# Side-chain swaps in a minibinder against a bacterial transcriptional repressor

A lysine projects from a helix of the target, a bacterial transcriptional repressor, and meets a leucine, a glutamine and an aspartate of the starting binder. Around it lie an arginine, exposed leucine and tyrosine side chains, and a loop bearing threonine and serine. All structures and outcomes described here are computed, and none has been measured.

Target sequence: MTGSDVRFDQLIAALKEHGFRLTPQRVELVRLIAASEGHPSASQLYTKITLKFPTMSLATVYKTLTLLKEMNQVLEIGLHDDNHYDGNRPEPHPHLICIKCNKIMDGEVSLDPAALRRVEQATGYKILRPQISLYGLCMDHKGES

Starting minibinder, 63 residues: MTKEEFDALYKSLTETNNRMVRKVIAMGLDGKDMIAALQILDDIEEGIEEMKADFEQWMKENQ

Folding the sequences together gives this model.
Amino acid sequence: MTGSDVRFDQLIAALKEHGFRLTPQRVELVRLIAASEGHPSASQLYTKITLKFPTMSLATVYKTLTLLKEMNQVLEIGLHDDNHYDGNRPEPHPHLICIKCNKIMDGEVSLDPAALRRVEQATGYKILRPQISLYGLCMDHKGES
Amino acid sequence: MTKEEFDALYKSLTETNNRMVRKVIAMGLDGKDMIAALQILDDIEEGIEEMKADFEQWMKENQ
Repeated sequence: MTGSDVRFDQLIAALKEHGFRLTPQRVELVRLIAASEGHPSASQLYTKITLKFPTMSLATVYKTLTLLKEMNQVLEIGLHDDNHYDGNRPEPHPHLICIKCNKIMDGEVSLDPAALRRVEQATGYKILRPQISLYGLCMDHKGES
Repeated sequence: MTKEEFDALYKSLTETNNRMVRKVIAMGLDGKDMIAALQILDDIEEGIEEMKADFEQWMKENQ
């Protein structure tokens, strides 16, 4: 059993628990989300699923992603005009984002727990899901400004 | 209605609904409100697809 198969089963179970109707096209959408090793946008998922299921609605794609995000089963990565999603690692972790091509990769930077505690002390907030996004230039674009 | 006229109507309706989806996303609603809003647009798309299926069945029966 691959990690993609485990994630697929987890996502399906979560959707069934919420009473989400699992049609063949929705099952395939969940498979695409679970199998992605990149960080697809909703638009990229929509383009890919409509090749197999031309009647899939854009609303269903966003509804599925929003529901999975609310259940902490996918991580939403904010971009200017098109959010990207990580269905493989739903726990918060750092991402590196190229501002020229929107390529996203997982980062290995550690979030300093003392910094989090200082923020909580200064604001009174309890921080539940810290997220780090680092915006820069990938190897293909690092010679540009 | 001809197939060409229906295809143009279908494209117009689906493009309009997709524009509404993008506008709803841009509103930044919280999760429950966002899901409810997207459900409305998904229901509209379902109606558009039913119209297409009905038209296609009518074409088969009258061709």

The binder's first helix lies against target Leu58, Ala59 and Tyr62, while its second runs from target Thr66 and Leu67, past Lys63, to the loop containing Thr55 and Ser57. Each variant makes one swap in the binder and is compared with the reference, the best design up to that point.

## p.Ile35His

The swap p.Ile35His is predicted to weaken binding. In the reference, Ile35 on the second helix rests against target Thr66 and Leu67, whereas the histidine variant cannot be placed on the target with confidence. A polar ring may be a poor substitute for an aliphatic side chain beside a leucine. Ile35 stays.

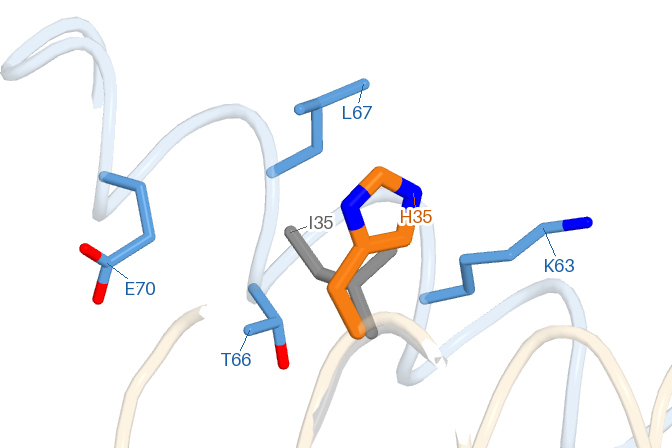
The p.Ile35His variant is laid onto the reference pose, with the old side chain in gray, the new one in orange, and target Lys63, Thr66, Leu67 and Glu70 in blue. In every panel, a dashed line is a polar contact in that particular model; the text goes by what most predictions agree on, which may be fewer bonds.

## p.Asp42Leu

Weaker binding is predicted for p.Asp42Leu. Asp42, midway along the second helix, forms salt bridges with target Arg26 and Lys63 and hydrogen bonds with Ser57 and Thr60. Leucine has a similar shape but can make neither kind of interaction, which probably explains the result, although the variant has no reliable pose to inspect. The reference is unchanged.

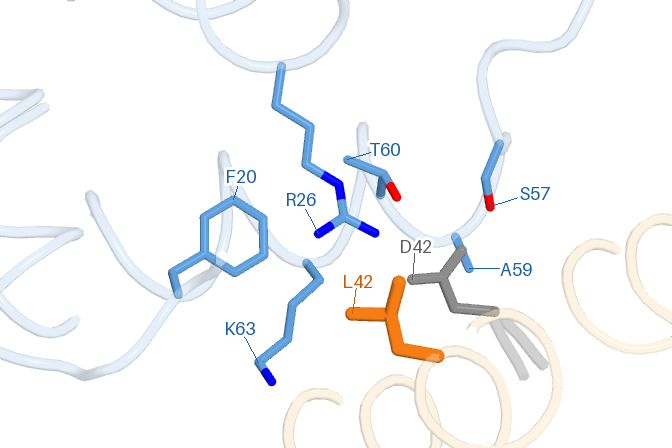
The swap p.Asp42Leu is shown with target Phe20, Arg26, Ser57, Ala59, Thr60 and Lys63.

## p.Gly31Gln

With p.Gly31Gln, binding is expected to weaken. Gly31, early in the second helix, only grazes target Thr66 and Glu70. There may be too little room for glutamine, or the backbone may prefer glycine here; the variant's placement is too uncertain to tell. Glycine is retained.

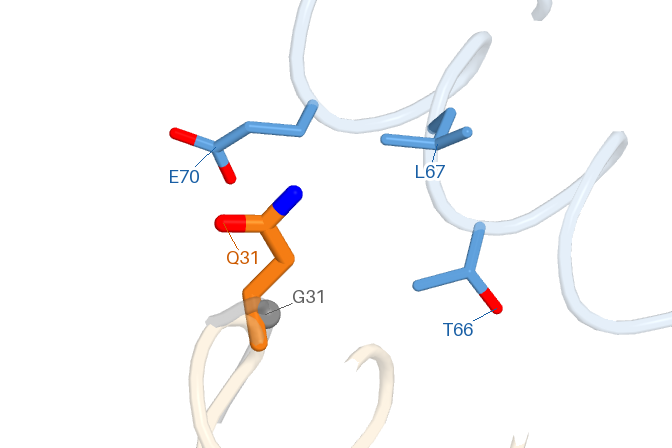
Target Thr66, Leu67 and Glu70 are drawn around p.Gly31Gln.

## p.Asn18Val

The p.Asn18Val variant is predicted to bind more weakly and is set aside. Asn18 on the first helix lies against target Leu58, and with valine no dependable arrangement of the complex emerges. Although valine might seem a natural partner for leucine, its branching close to the backbone and its lack of a polar group could both be drawbacks.

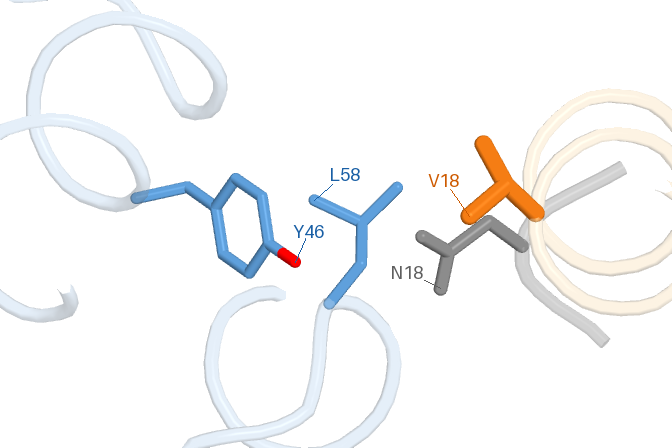
The swap p.Asn18Val appears beside target Tyr46 and Leu58.

## p.Glu49Asn

The swap p.Glu49Asn is predicted to strengthen binding greatly. Glu49, late in the second helix, touches target Thr55. Asn49 keeps that contact and adds a hydrogen bond to the threonine's backbone. An amide can donate a hydrogen bond where a carboxylate cannot, which plausibly suits the exposed backbone of a loop. This variant becomes the reference.

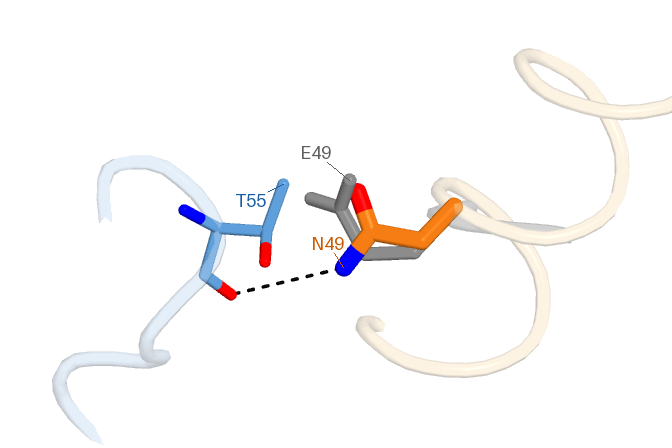
The swap p.Glu49Asn is shown with target Thr55.

## p.Val21Tyr

A large loss of binding strength is predicted for p.Val21Tyr. Val21 on the first helix nestles among target Leu58, Ala59 and Tyr62. The tyrosine variant yields no trustworthy pose, and a likely reading is that its ring is too large for the space valine occupies. Val21 stays.

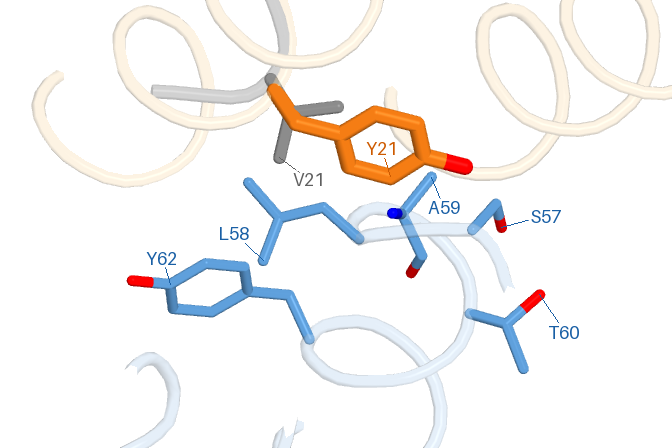
The p.Val21Tyr variant is laid onto the reference pose, with target Ser57, Leu58, Ala59, Thr60 and Tyr62.

## p.Asp42Tyr

Binding is predicted to weaken sharply with p.Asp42Tyr. The swap removes the carboxylate that pairs with target Arg26 and Lys63, and the binder's position becomes uncertain. Tyrosine can still form hydrogen bonds, but a neutral hydroxyl on a bulky ring appears unable to stand in for a negative charge. The swap is not kept.

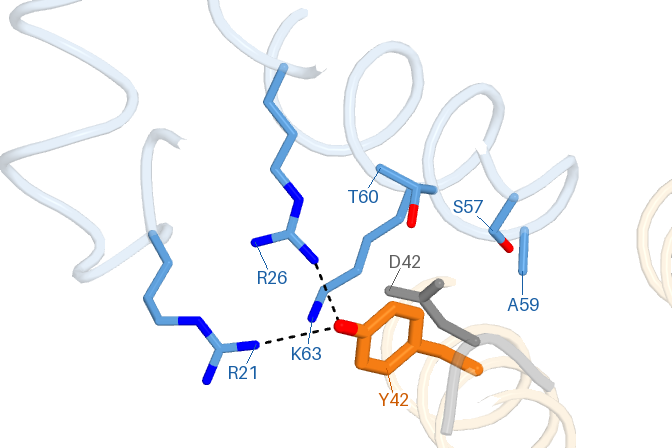
Target Arg21, Arg26, Ser57, Ala59, Thr60 and Lys63 surround p.Asp42Tyr.

## p.Asp42Glu

Binding is predicted to strengthen with p.Asp42Glu. Glu42 preserves the salt bridges to target Arg26 and Lys63 and the hydrogen bond to Thr60, while giving up the one to Ser57. The contacts alone do not explain the gain, though the extra methylene may let the carboxylate meet its basic partners with better geometry. Glu42 joins Asn49 in the reference.

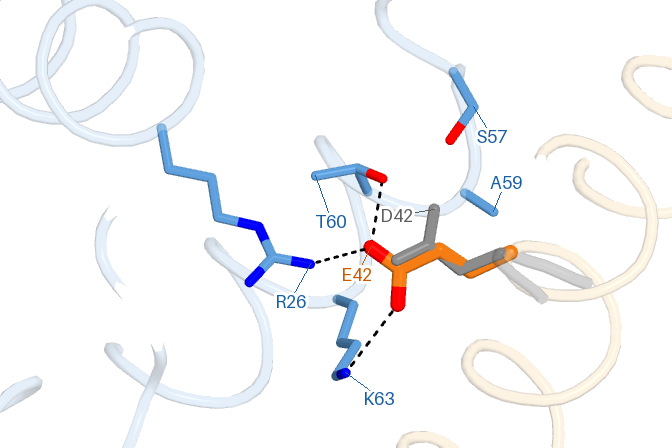
The swap p.Asp42Glu is shown with target Arg26, Ser57, Ala59, Thr60 and Lys63.

## p.Asn18Tyr

The swap p.Asn18Tyr is predicted to weaken binding. In the current reference, Asn18 hydrogen-bonds to target Tyr46 as well as touching Leu58. Tyr18 leans on both residues but loses the hydrogen bond, and binder Ile35 gains contact with target Lys63. The added packing apparently fails to repay the lost polar interaction, so Asn18 remains.

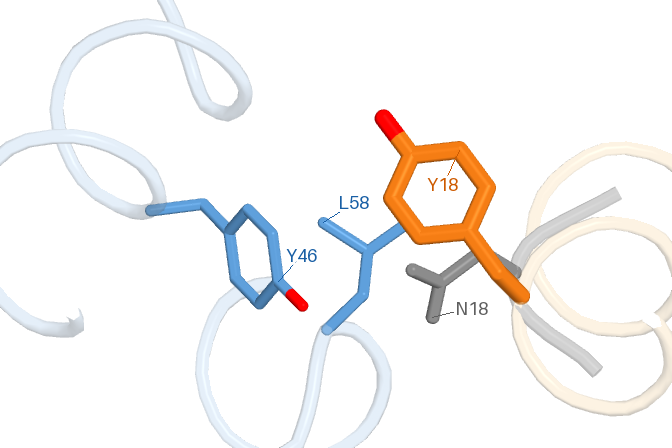
Target Tyr46 and Leu58 are drawn beside p.Asn18Tyr.

## p.Asn18Leu

For p.Asn18Leu, the prediction is much weaker binding. Leu18 still touches target Leu58 but cannot hydrogen-bond to Tyr46. The changes also spread: binder Val21 loses target Tyr62, and binder Asn49 loses its hold on target Thr55. New contacts, from binder Ile35 to target Lys63 and binder Glu45 to target Ser57, do not compensate. Asparagine, which is kept, may help set how the whole binder sits.

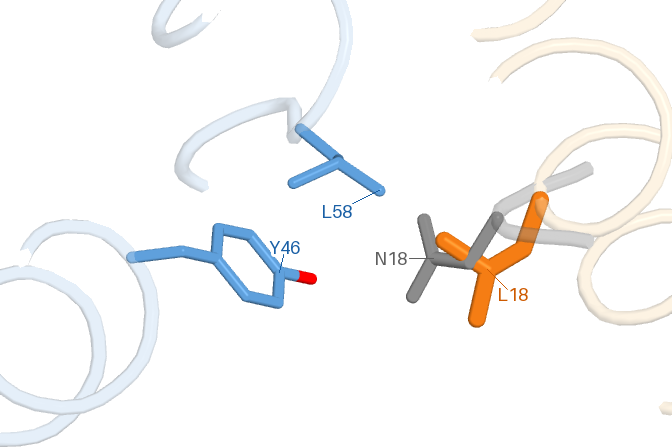
The swap p.Asn18Leu is shown with target Tyr46 and Leu58.

## p.Ile25Tyr

Predicted binding is essentially unchanged by p.Ile25Tyr. Ile25 on the first helix rests on target Tyr62. Tyr25 does the same and extends hydrogen bonds to target Glu76 and Tyr85, while binder Ile35 picks up target Lys63. The extra bonds bring no evident benefit, perhaps because they merely replace bonds to water. The reference keeps Ile25.

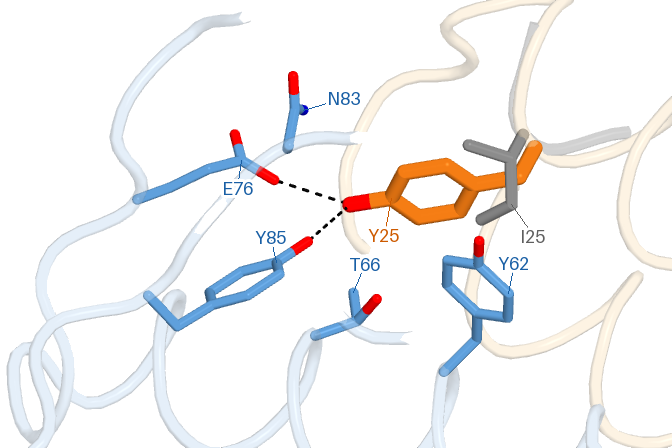
The swap p.Ile25Tyr appears with target Tyr62, Thr66, Glu76, Asn83 and Tyr85.

## p.Leu41Tyr

The p.Leu41Tyr variant is expected to bind about as well as the reference. At this second-helix position, leucine and tyrosine alike only brush target Ala59, so the ring probably has little to engage. Elsewhere, binder Arg22 gains a hydrogen bond to target Ser43 and binder Ile35 contacts target Lys63, without apparent effect. Leu41 stays.

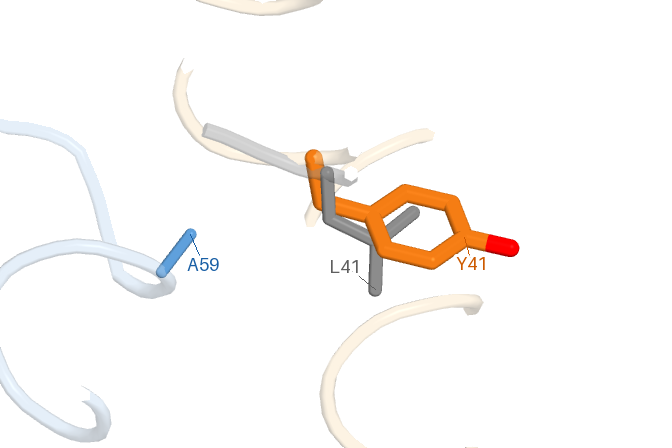
Target Ala59 is drawn next to p.Leu41Tyr.

## p.Glu45His

Stronger binding is predicted for p.Glu45His. Glu45 on the second helix lies against target Ser57. His45 maintains that contact and hydrogen-bonds to the backbone of target Thr55, which binder Lys52 now also touches. As at binder position 49, the loop seems to prefer a potential hydrogen-bond donor to a carboxylate. His45 is carried forward with Glu42 and Asn49.

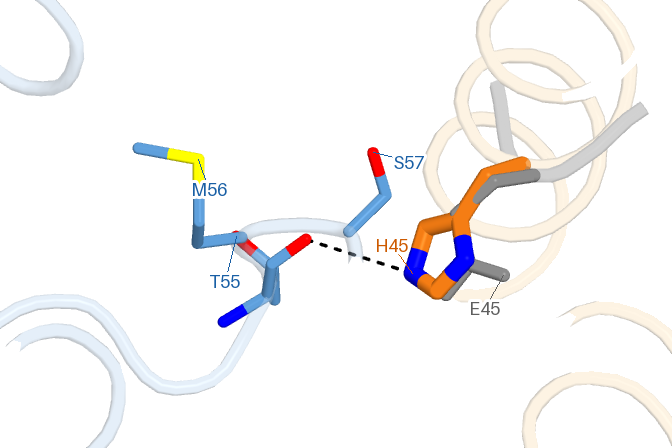
The swap p.Glu45His is shown with target Thr55, Met56 and Ser57.

## p.Val21Ile

The swap p.Val21Ile is predicted to weaken binding. Isoleucine meets target Leu58, Ala59 and Tyr62 just as valine does, but the hydrogen bond from binder Asn18 to target Tyr46 disappears. Even one added carbon may be enough to nudge the first helix out of its preferred position. Valine is retained.

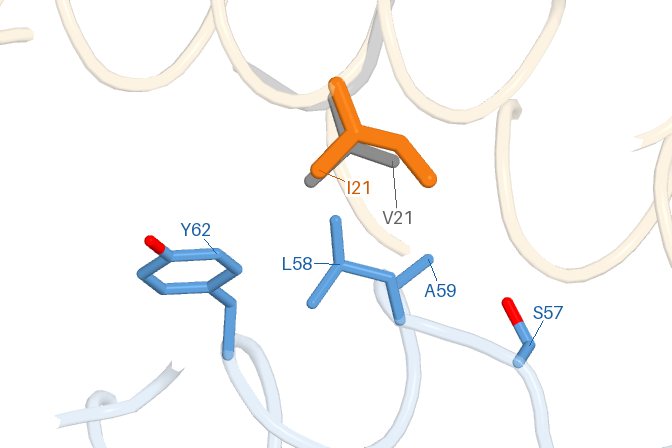
Target Ser57, Leu58, Ala59 and Tyr62 surround p.Val21Ile.

## p.Ile25Phe

With p.Ile25Phe, computed binding stays about level. Phenylalanine takes over isoleucine's contact with target Tyr62, and binder Arg22 gains a hydrogen bond to target Ser43. Together with the tyrosine variant, this suggests that the position has room for an aromatic ring but gains nothing from one. The reference is unchanged.

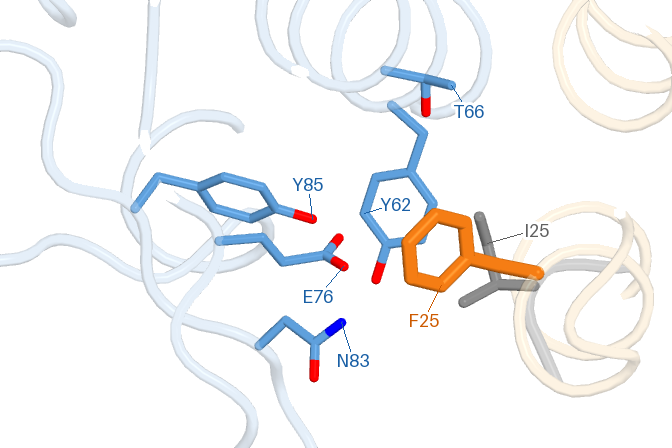
The swap p.Ile25Phe is shown with target Tyr62, Thr66, Glu76, Asn83 and Tyr85.

## p.Asn49Glu

Restoring the starting residue through p.Asn49Glu is predicted to weaken binding. Glu49 still touches target Thr55, but the backbone hydrogen bond is gone, and binder Lys52 loses contact with the same threonine. The comparison favors asparagine in both directions, supporting the inference that its bond to the loop matters. Asn49 remains.

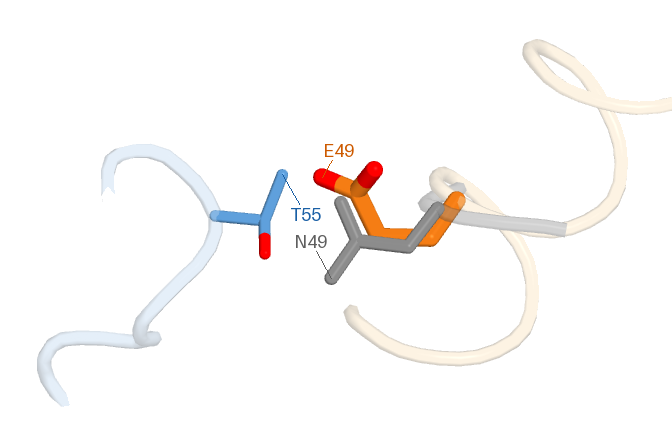
Target Thr55 is drawn beside p.Asn49Glu.

## p.Ile44Val

No appreciable change in binding is predicted for p.Ile44Val. Neither residue makes a lasting contact with the target from this second-helix position, so trimming one carbon presumably leaves the interface undisturbed. The reference keeps Ile44.

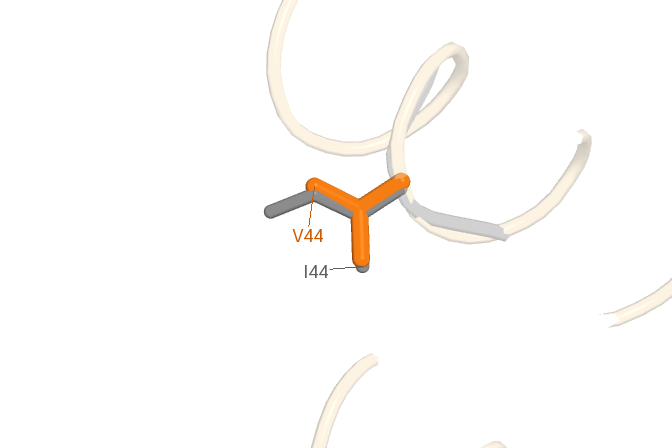
The swap p.Ile44Val is shown with no target residue near enough to be drawn.

## p.Met34Gln

The swap p.Met34Gln leaves predicted binding much as it is. Met34 on the second helix rests against target Thr66, and glutamine keeps the contact while adding a hydrogen bond to that residue. The cost of drawing an amide out of water may cancel the benefit. Met34 stays.

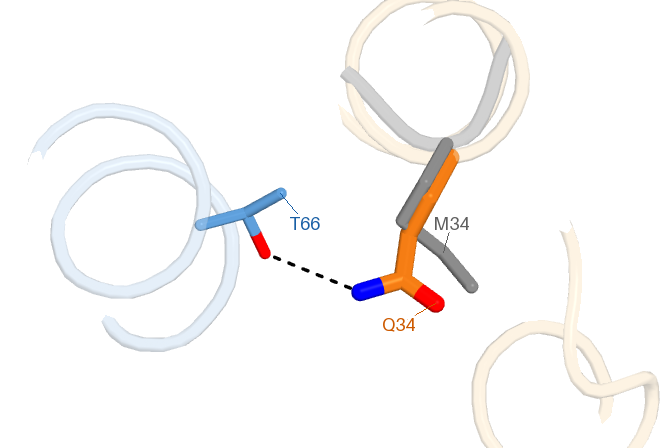
The swap p.Met34Gln appears next to target Thr66.

## p.Val21Glu

The swap p.Val21Glu is predicted to weaken binding severely. Glu21 touches target Ala59 and hydrogen-bonds to the backbone of Leu58, but lacks valine's packing against Leu58 and Tyr62. Binder Asn18 loses target Tyr46 and Leu58, and binder Lys52 loses target Thr55. Meanwhile, binder Ile25, Ile35 and Leu38 gain contacts with target Leu58, Lys63 and Ala59, respectively. The pattern suggests an interface shifting to accommodate a charge in a nonpolar recess. The swap is not kept.

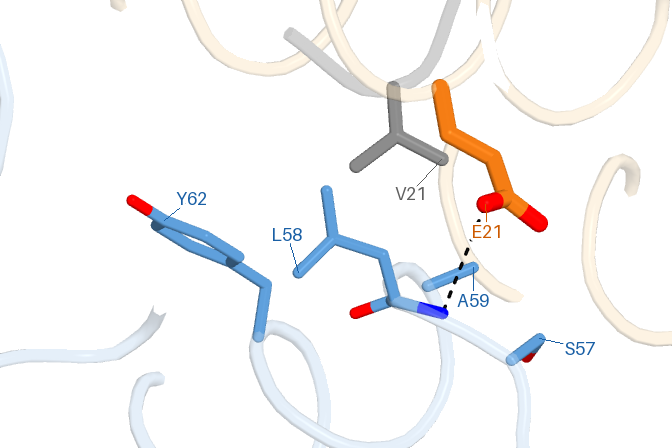
The swap p.Val21Glu is shown with target Ser57, Leu58, Ala59 and Tyr62.

## p.Asp42Glu + p.Glu45His + p.Glu49Asn

The best design overall carries p.Asp42Glu + p.Glu45His + p.Glu49Asn and is predicted to bind far more strongly than the starting design.

Final sequence: MTKEEFDALYKSLTETNNRMVRKVIAMGLDGKDMIAALQILEDIHEGINEMKADFEQWMKENQ

All three swaps lie along one face of the second helix, and the interface is modelled with confidence. It also includes a salt bridge between binder Glu46 and target Arg26, whose contribution no variant tests directly.

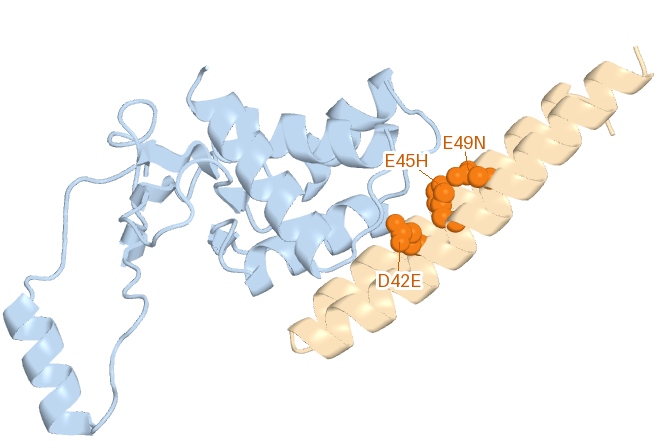
The final complex is shown with the target in pale blue, the binder in pale orange, and the side chains changed by p.Asp42Glu + p.Glu45His + p.Glu49Asn as orange spheres.

## What the target wants from a binder

The predictions favor an acid at binder position 42, facing target Arg26 and Lys63, with glutamate ahead of aspartate. Farther along the helix the preference changes: histidine at 45 and asparagine at 49, each able to hydrogen-bond to the backbone of target Thr55, do better than glutamate.

On the first helix, the predictions favor a small, nonpolar valine at 21, set among target Leu58, Ala59 and Tyr62, and asparagine at 18, within reach of target Tyr46. Binder Ile35 and Gly31 each outperform the one alternative tried. Binder Arg22, Leu38 and Gln39 also line the interface, but their preferences are untested. Binder positions 25, 34, 41 and 44 tolerate the swaps examined, and added hydrogen bonds at 25 and 34 bring no predicted gain.

The binder features that the predictions disfavor are leucine or tyrosine in place of the acid at 42, extra bulk or negative charge at 21, aliphatic or aromatic replacements at 18, and glutamate at 45 or 49, opposite the target's loop.